# Antibody Fv design against a Snodgrassella winged helix-turn-helix domain-containing protein

Target sequence: MTTKAAQTIQILEYMRAGNSITPIEALQLFGCMRLGARIYDLKQDGHVINTLMVKDEKSGVRYARYSLASLD

Starting Fv: VH: DVQLQESGPSLVKPSQTLSLTCSVTGDSVSRGRWSWIRKFPGNRLEYMGYVNNKGRAYYNPSLKSRISITRDTSKNQYYLDLNSVTTEDTATYYCANQGLEYWGQGTLVTVSA VL: DIVLTQSPATLSVTPGNSVSLSCRASQSIKRYLHWYQQKSHESPRLLIKYTDFLASGIPSRFRGRGRGTRFRLSINSVETEDFGMYFCQQDLRLPWTFGGGTKLEIK

Folding the sequences together gives this model.
Amino acid sequence: MTTKAAQTIQILEYMRAGNSITPIEALQLFGCMRLGARIYDLKQDGHVINTLMVKDEKSGVRYARYSLASLD
Amino acid sequence: DVQLQESGPSLVKPSQTLSLTCSVTGDSVSRGRWSWIRKFPGNRLEYMGYVNNKGRAYYNPSLKSRISITRDTSKNQYYLDLNSVTTEDTATYYCANQGLEYWGQGTLVTVSA
Amino acid sequence: DIVLTQSPATLSVTPGNSVSLSCRASQSIKRYLHWYQQKSHESPRLLIKYTDFLASGIPSRFRGRGRGTRFRLSINSVETEDFGMYFCQQDLRLPWTFGGGTKLEIK
Repeated sequence: MTTKAAQTIQILEYMRAGNSITPIEALQLFGCMRLGARIYDLKQDGHVINTLMVKDEKSGVRYARYSLASLD
Repeated sequence: DVQLQESGPSLVKPSQTLSLTCSVTGDSVSRGRWSWIRKFPGNRLEYMGYVNNKGRAYYNPSLKSRISITRDTSKNQYYLDLNSVTTEDTATYYCANQGLEYWGQGTLVTVSA
Repeated sequence: DIVLTQSPATLSVTPGNSVSLSCRASQSIKRYLHWYQQKSHESPRLLIKYTDFLASGIPSRFRGRGRGTRFRLSINSVETEDFGMYFCQQDLRLPWTFGGGTKLEIK
């Protein structure tokens, strides 16, 4: 199993637990630097994923917060 | 290491409610999702449902009108209630963690008049 | 519901020989296929997750392969502790489903 495949699984299970996930959380929890790419992979598997654009108050940086659209 | 243990009655009469408890050690039921699975005579396994870290539940549509899965985070337990049972609900009931990696020992519940 | 069909239903083998068990899905489950062993009077034991990833503590004589709708579990040089039931399970689509099992027994 590749590192990208392992990260995709970790992210999916994190969201399946009822969590949302952001790029910094994916980095901190799973060492994933490309959350958007992992989300794309999950969408190709047929998972329905909500994207919420948020702004970090301290840095002003905008980023995505992802969650499963249903209890999946 | 996560450990799960089922408890509850081994005999239930038809039309009654089957109620089971899963006690969890080594992890918190406030994290992840927590499952119930049953194994019928003849080795058929059925995924029944789960409760997640927000207390929301999923139920297999085959059971949806009869099943309830809840939790008590202060006791680190989660529960199965199956209403209006028939002899066809006779099975060994297991609790398991999110990845179905850790399972309880299983408890045989017989539904008989 | 996604149906998982396991074959053969029973497989007789002499210890030391190798075997291969089949699981077929009614529609693609990509790599979302897991394998369990269950011995008499025991709970299921996770062997392989996500087609080919060996679960913690599982001997390397167990191997998984496949993709999409066709999956196999191989046991190289079967040992006496390997006899029992084997189930495949999918978790791509709810409700999650199990195969009907393959019984591995001594020849």

The site combines the target's helical residues Thr8, Ile9, Leu12, Glu13, Arg16, Ala17, Leu42 and Asp45 with loop residues Met1, Gly18, Asn19, His47, Leu71 and Asp72. Binder residues are marked HC (heavy chain) or LC (light chain) and numbered sequentially along each chain; unmarked residues are the target's. All structures and mutation effects are inferred from computational predictions, not measured.

## Round 1

HC Tyr58Asp, LC Tyr32Arg and LC Leu92Ile come together. HC Tyr58 rests on Leu71, and LC Leu92 only grazes the target. LC Tyr32 lies against Leu12 and Asp45 and hydrogen-bonds to Asp45 and His47. Our calculations indicate that the set strongly disfavors complex formation. No reliable pose emerges to explain why.

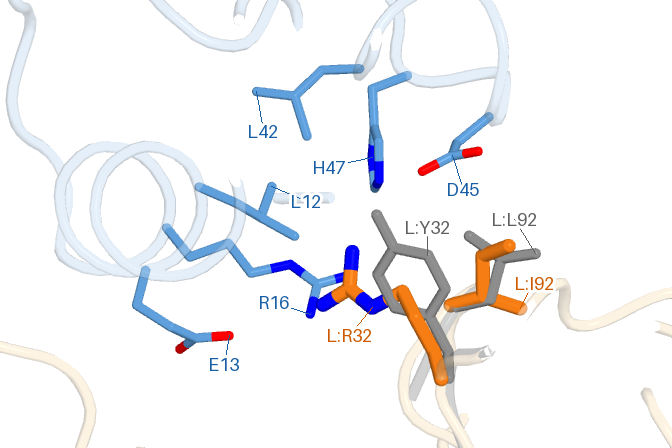
LC Tyr32Arg and Leu92Ile laid onto the parent pose near Leu12, Arg16, Asp45 and His47, with old side chains gray, new ones orange and target residues blue. Each close-up shows one of several predicted models, with close polar atoms joined by dashes; the discussion ignores those that don't recur across predictions.

## Round 2

LC Tyr32Leu alone replaces the ring that bonds to Asp45 and His47. Carrying it, the binder forms a weaker predicted interaction than the parent sequence. Leucine touches His47 but makes neither hydrogen bond, which probably loosens an anchor: the pose shifts, and HC Asn53 loses contacts with Ala17 and Gly18.

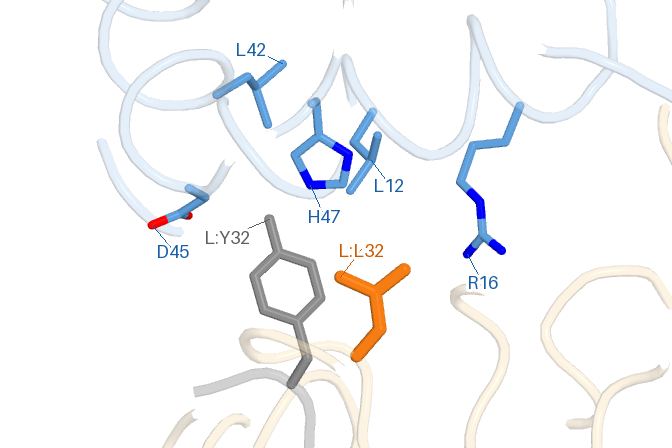
LC Tyr32Leu beside Leu12, Asp45 and His47.

## Round 3

HC Asn53Trp and HC Arg56Phe accompany LC Tyr32Asn, at the Asp45 and His47 contact. HC Asn53 hydrogen-bonds to Asn19 and the Ala17 backbone, while HC Arg56 leans on Leu71. The way I see it, the trio is a non-event for predicted binding.

In a shifted pose, HC Trp53 covers Ala17 and Gly18, HC Phe56 finds no lasting partner, and HC Tyr50 and HC Asn52 gain bonds to Asp72. LC Asn32 bonds to His47 and the Asp45 backbone, perhaps preserving part of tyrosine's role.

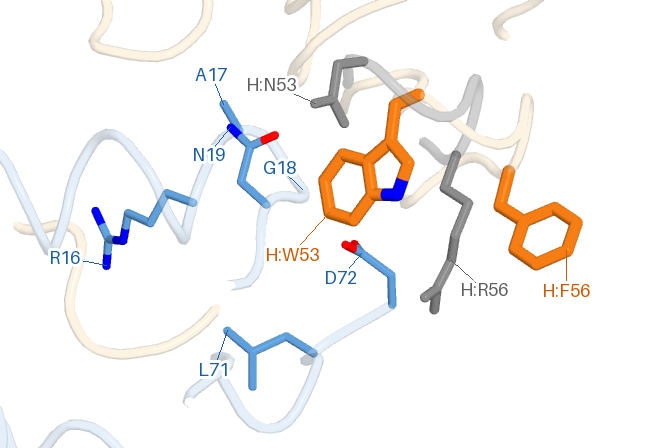
HC Asn53Trp and Arg56Phe near Ala17, Gly18, Asn19 and Leu71.

## Round 4

HC Arg33Trp removes a positive charge pressed against the similarly charged Arg16. Our calculations indicate that it is neutral toward complex formation. Tryptophan spreads over Glu13, Arg16 and Ala17, but HC Gln98 loses a bond to Glu13, possibly offsetting the added packing.

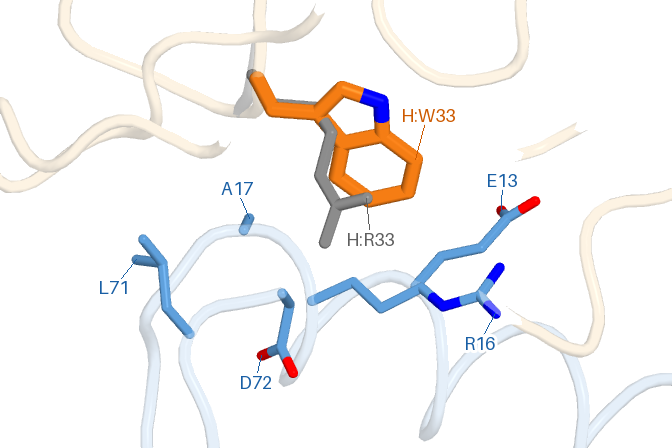
HC Arg33Trp with Glu13, Arg16 and Ala17.

## Round 5

LC Tyr50Leu changes a residue that sits on Ile9 and hydrogen-bonds to Glu13. With it, the modelled interaction is weaker than that of the parent sequence. Leucine keeps only the Ile9 contact, suggesting a cost to losing both the broad ring and its hydroxyl.

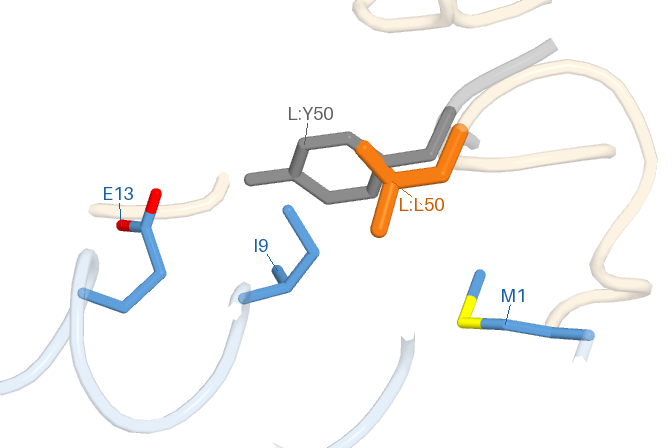
LC Tyr50Leu beside Met1, Ile9 and Glu13.

## Round 6

HC Ala57Trp alters a residue that brushes Leu71, and LC Tyr50Ile alters the partner of Ile9 and Glu13. I read the pair as a loss for predicted binding. HC Trp57 makes no persistent contact, and LC Ile50 retains only Ile9. The resemblance to round 5 points to the missing tyrosine, though the effects are not separated.

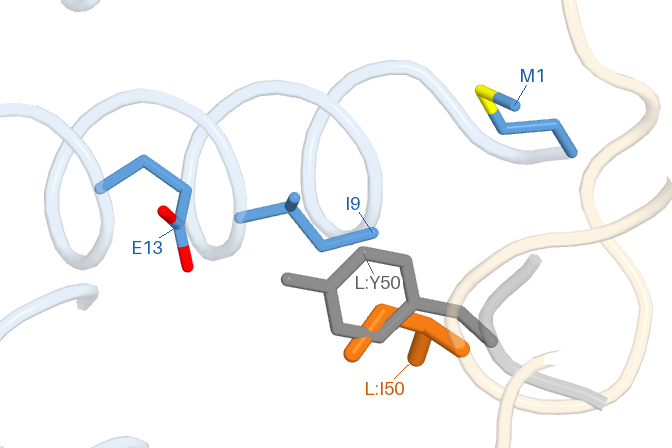
LC Tyr50Ile beside Met1, Ile9 and Glu13.

## Round 7

HC Tyr58Leu replaces the ring resting on Leu71. Our calculations indicate that it favors complex formation, and it enters the parent sequence. Leucine contacts both Leu71 and Asp72, so a compact, branched side chain may fit the target's C-terminus better.

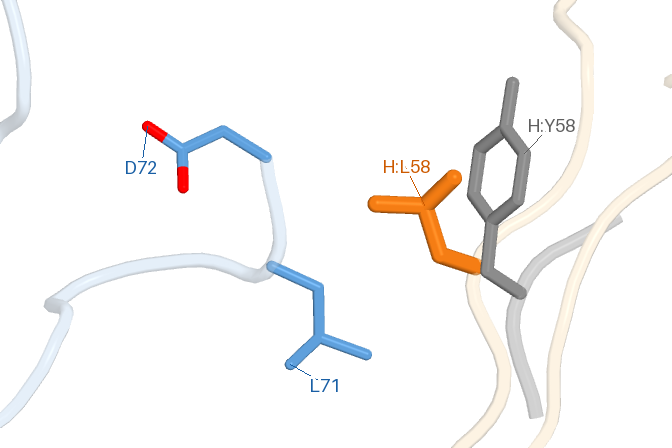
HC Tyr58Leu with Leu71 and Asp72.

## Round 8

HC Asn53Leu, LC Tyr32Phe and LC Tyr50Arg change the hydrogen-bond partners of Ala17 and Asn19, of Asp45 and His47, and of Glu13, respectively. Carrying them, the binder forms a much weaker predicted interaction than the parent sequence. The pose is uncertain, but leucine and phenylalanine cannot make the old side-chain bonds, which plausibly contributes.

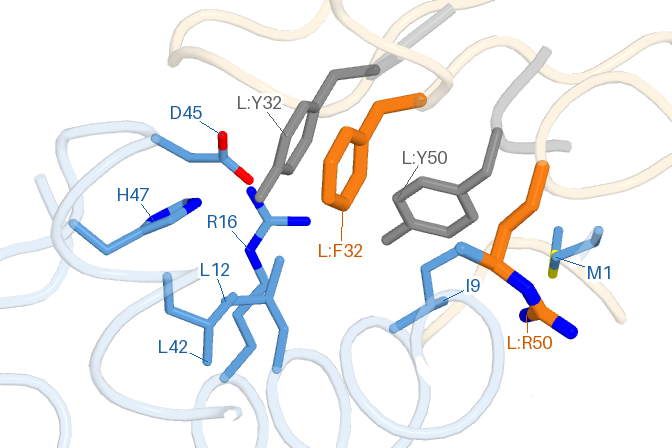
LC Tyr32Phe and Tyr50Arg near Ile9, Leu12, Asp45 and His47.

## Round 9

HC Asn52Asp adds a charge where asparagine skims Arg16, Ala17, Gly18 and Leu71. As I see it, predicted binding is essentially unchanged. Aspartate also stays at the fringe, probably too loosely engaged to matter.

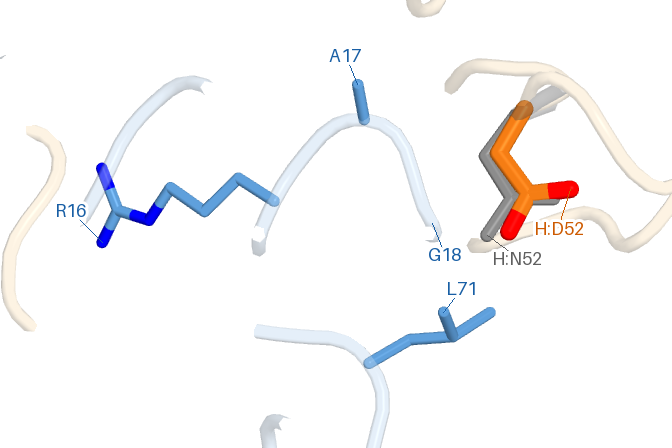
HC Asn52Asp near Arg16, Ala17, Gly18 and Leu71.

## Round 10

LC Tyr32Leu returns on the updated parent sequence, where tyrosine nestles against Leu12, Asp45 and His47 and bonds to the latter two. Our calculations indicate that it strongly disfavors complex formation. Leucine merely brushes Leu12 and Arg16, again suggesting that hydrophobicity cannot replace the hydrogen bonds.

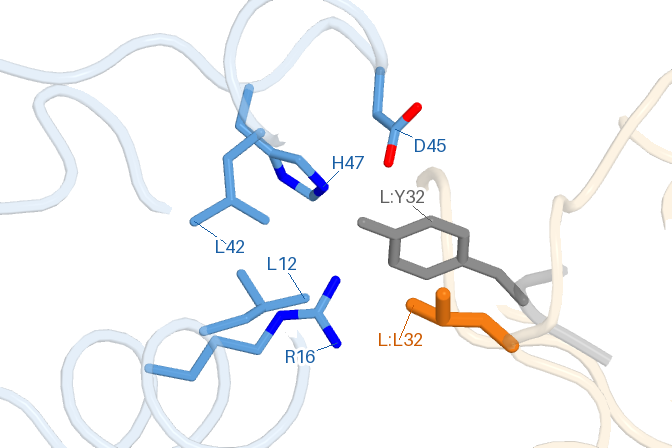
LC Tyr32Leu with Leu12, Arg16, Asp45 and His47.

## Round 11

HC Arg33Phe, LC Tyr32Ser and LC Asp91Gly come together. HC Arg33 now pairs with Glu13 while touching Arg16, LC Tyr32 holds Asp45 and His47, and LC Asp91 pairs with Arg16. The resulting interaction is computed to be far weaker than that of the parent sequence.

HC Phe33 lies on Arg16 and Ala17, LC Ser32 disengages, and LC Gly91 keeps only its backbone bond to Arg16. Losing the tyrosine and two salt bridges at once is probably too much.

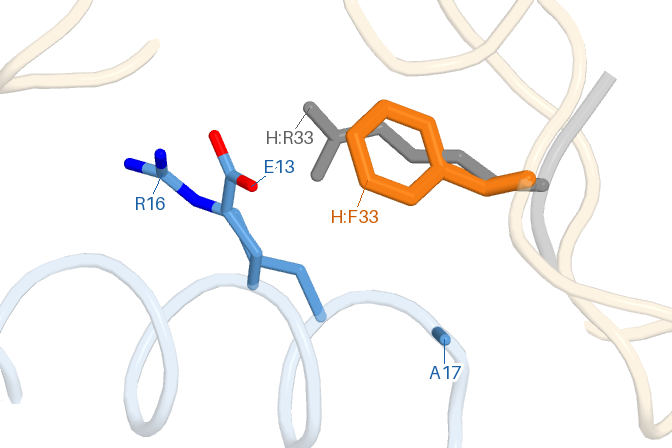
HC Arg33Phe with Glu13, Arg16 and Ala17.

## Round 12

HC Arg33Tyr changes the neighbor of Glu13 and Arg16, and LC Leu94Arg changes a contact with Asp72. The way I see it, the pair is a gain for predicted binding, and both are carried forward. HC Tyr33 still lies against Arg16, LC Arg94 only grazes Asp72, and HC Asn53 and LC Leu92 gain packing with Ala17 and Asp45, respectively. Relief of repulsion near Arg16 may contribute, but neither mutation is tested alone.

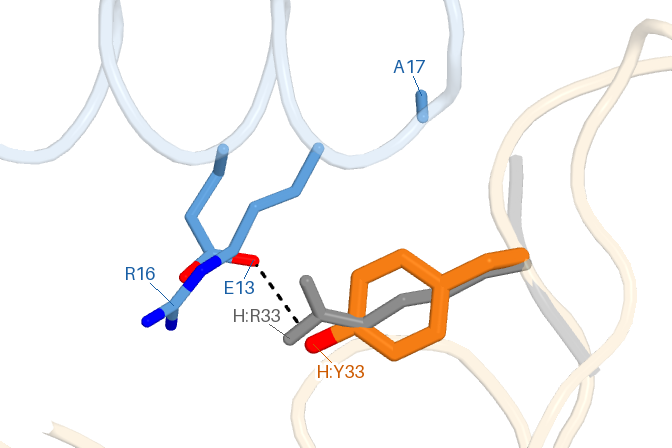
HC Arg33Tyr with Glu13, Arg16 and Ala17.

## Round 13

HC Tyr33Asp swaps the ring on Arg16 for a short acid. Our calculations indicate that it strongly disfavors complex formation. Aspartate hardly reaches Arg16 and forms no salt bridge, while heavy-chain contacts with Glu13, Ala17 and Gly18 are lost. The position apparently needs bulk, and nearby Glu13 may repel an acid.

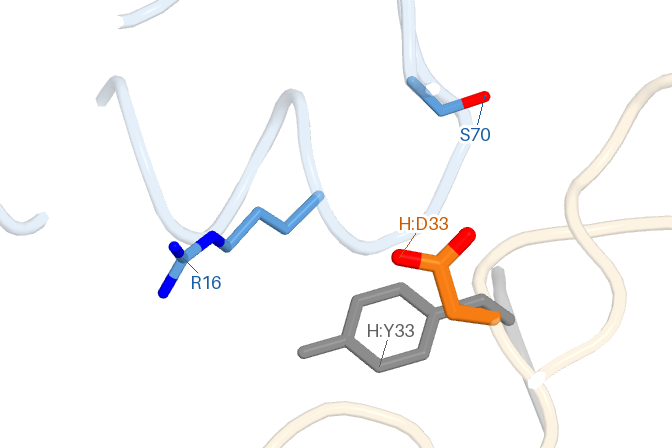
HC Tyr33Asp near Arg16 and Ser70, with the parent binder laid onto the new pose.

## Round 14

LC Tyr50Trp enlarges the ring that meets Ile9 and bonds to Glu13. Carrying it, the binder roughly matches the parent sequence in predicted strength, and the mutation is not kept. Tryptophan holds Ile9 without the Glu13 bond. Since leucine loses that same bond and fares worse, aromatic surface seems able to compensate.

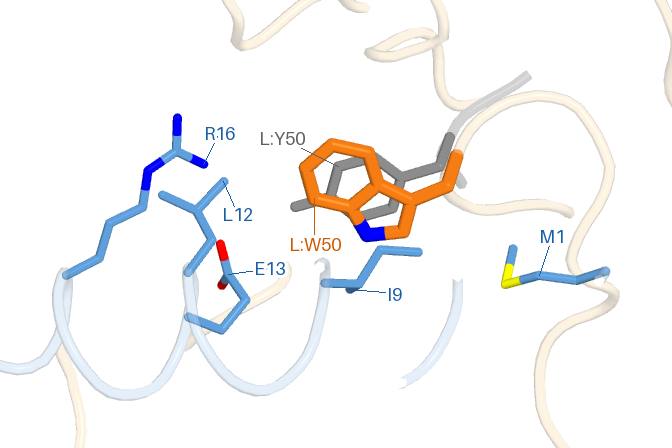
LC Tyr50Trp near Met1, Ile9 and Glu13.

## Round 15

HC Gly32Pro, LC Tyr32His and LC Phe53Pro alter, respectively, a glancing contact with Ala17, the bonds to Asp45 and His47, and packing against Met1. I read the set as a large loss for predicted binding. Without a dependable pose the cause stays open, although two prolines could distort the binding loops.

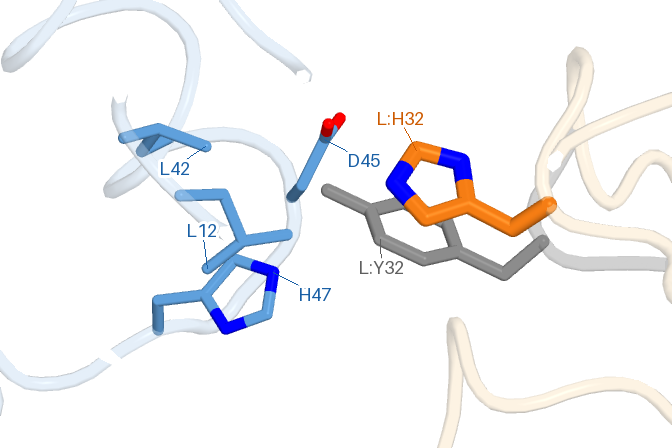
LC Tyr32His with Leu12, Leu42, Asp45 and His47.

## Round 16

LC Arg31Tyr, LC Tyr50Trp and LC Asp91Thr come together. LC Arg31 has no stable partner, LC Tyr50 engages Ile9 and Glu13, and LC Asp91 pairs with Arg16 close to the like-charged Glu13. Our calculations indicate that the set favors complex formation, and all three join the parent sequence.

LC Tyr31 reaches Ile9, LC Trp50 covers Met1, Ile9 and Glu13, and LC Lys30 gains a salt bridge to Asp45. LC Thr91 gives up the Arg16 salt bridge but keeps the backbone bond. Wider aromatic packing and less repulsion may act together, since LC Tyr50Trp alone is neutral.

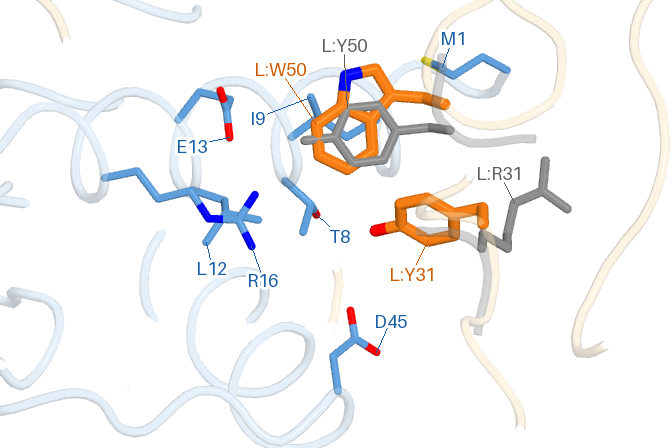
LC Tyr50Trp and Arg31Tyr near Met1, Ile9, Leu12 and Glu13.

## Round 17

HC Tyr33Asp and HC Gln98Asn shorten two hydrogen-bond partners of Glu13, the first of which also lies against Arg16. With both, the modelled interaction is far weaker than that of the parent sequence. HC Asp33 touches only Ala17, and HC Asn98 loses hold of the target. Both probably lack reach, and a new bond from LC Trp50 to Glu13 does not compensate.

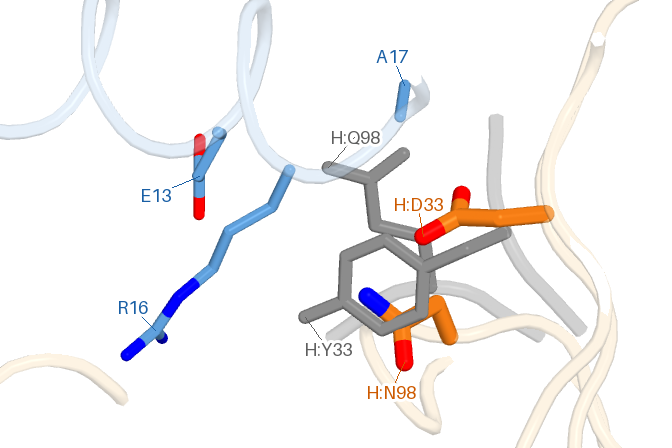
HC Tyr33Asp and Gln98Asn with Glu13, Arg16 and Ala17.

## The resulting design

The best design is that of round 16: VH: DVQLQESGPSLVKPSQTLSLTCSVTGDSVSRGYWSWIRKFPGNRLEYMGYVNNKGRALYNPSLKSRISITRDTSKNQYYLDLNSVTTEDTATYYCANQGLEYWGQGTLVTVSA VL: DIVLTQSPATLSVTPGNSVSLSCRASQSIKYYLHWYQQKSHESPRLLIKWTDFLASGIPSRFRGRGRGTRFRLSINSVETEDFGMYFCQQTLRRPWTFGGGTKLEIK

It carries HC Arg33Tyr and Tyr58Leu with LC Arg31Tyr, Tyr50Trp, Asp91Thr and Leu94Arg. Its interface is confidently modelled, and its predicted binding is far better than that of the starting Fv.

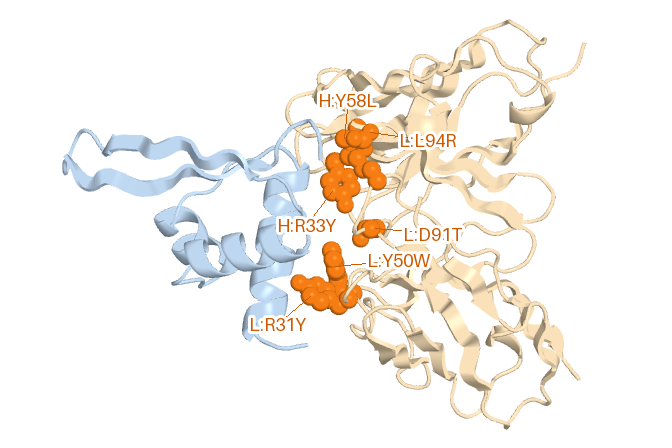
The whole final complex, with the target pale blue, the binder pale orange and side chains that differ from the start as orange spheres.

## What this target wants from a binder

The predictions favor aromatic side chains along the helix bearing Ile9, Glu13 and Arg16: tyrosine at HC 33, and tyrosine or tryptophan at LC 50. That tryptophan is favored in combination with LC Tyr31 and an uncharged LC Thr91. At LC 32 they favor tyrosine, which combines packing against Leu12 with hydrogen bonds to Asp45 and His47; asparagine is tolerated in one combination.

Around this core, the favored design uses HC Gln98 to bond to Glu13, HC Asn53 and HC Lys54 to hold the stretch from Ala17 to Asn19, LC Lys30 to pair with Asp45, and LC Phe53 to cover Met1. Leucine is preferred to tyrosine at HC 58.

The predictions argue against aspartate at HC 33, aliphatic replacements at LC 50, and LC 32 side chains that cannot hydrogen-bond to Asp45 and His47.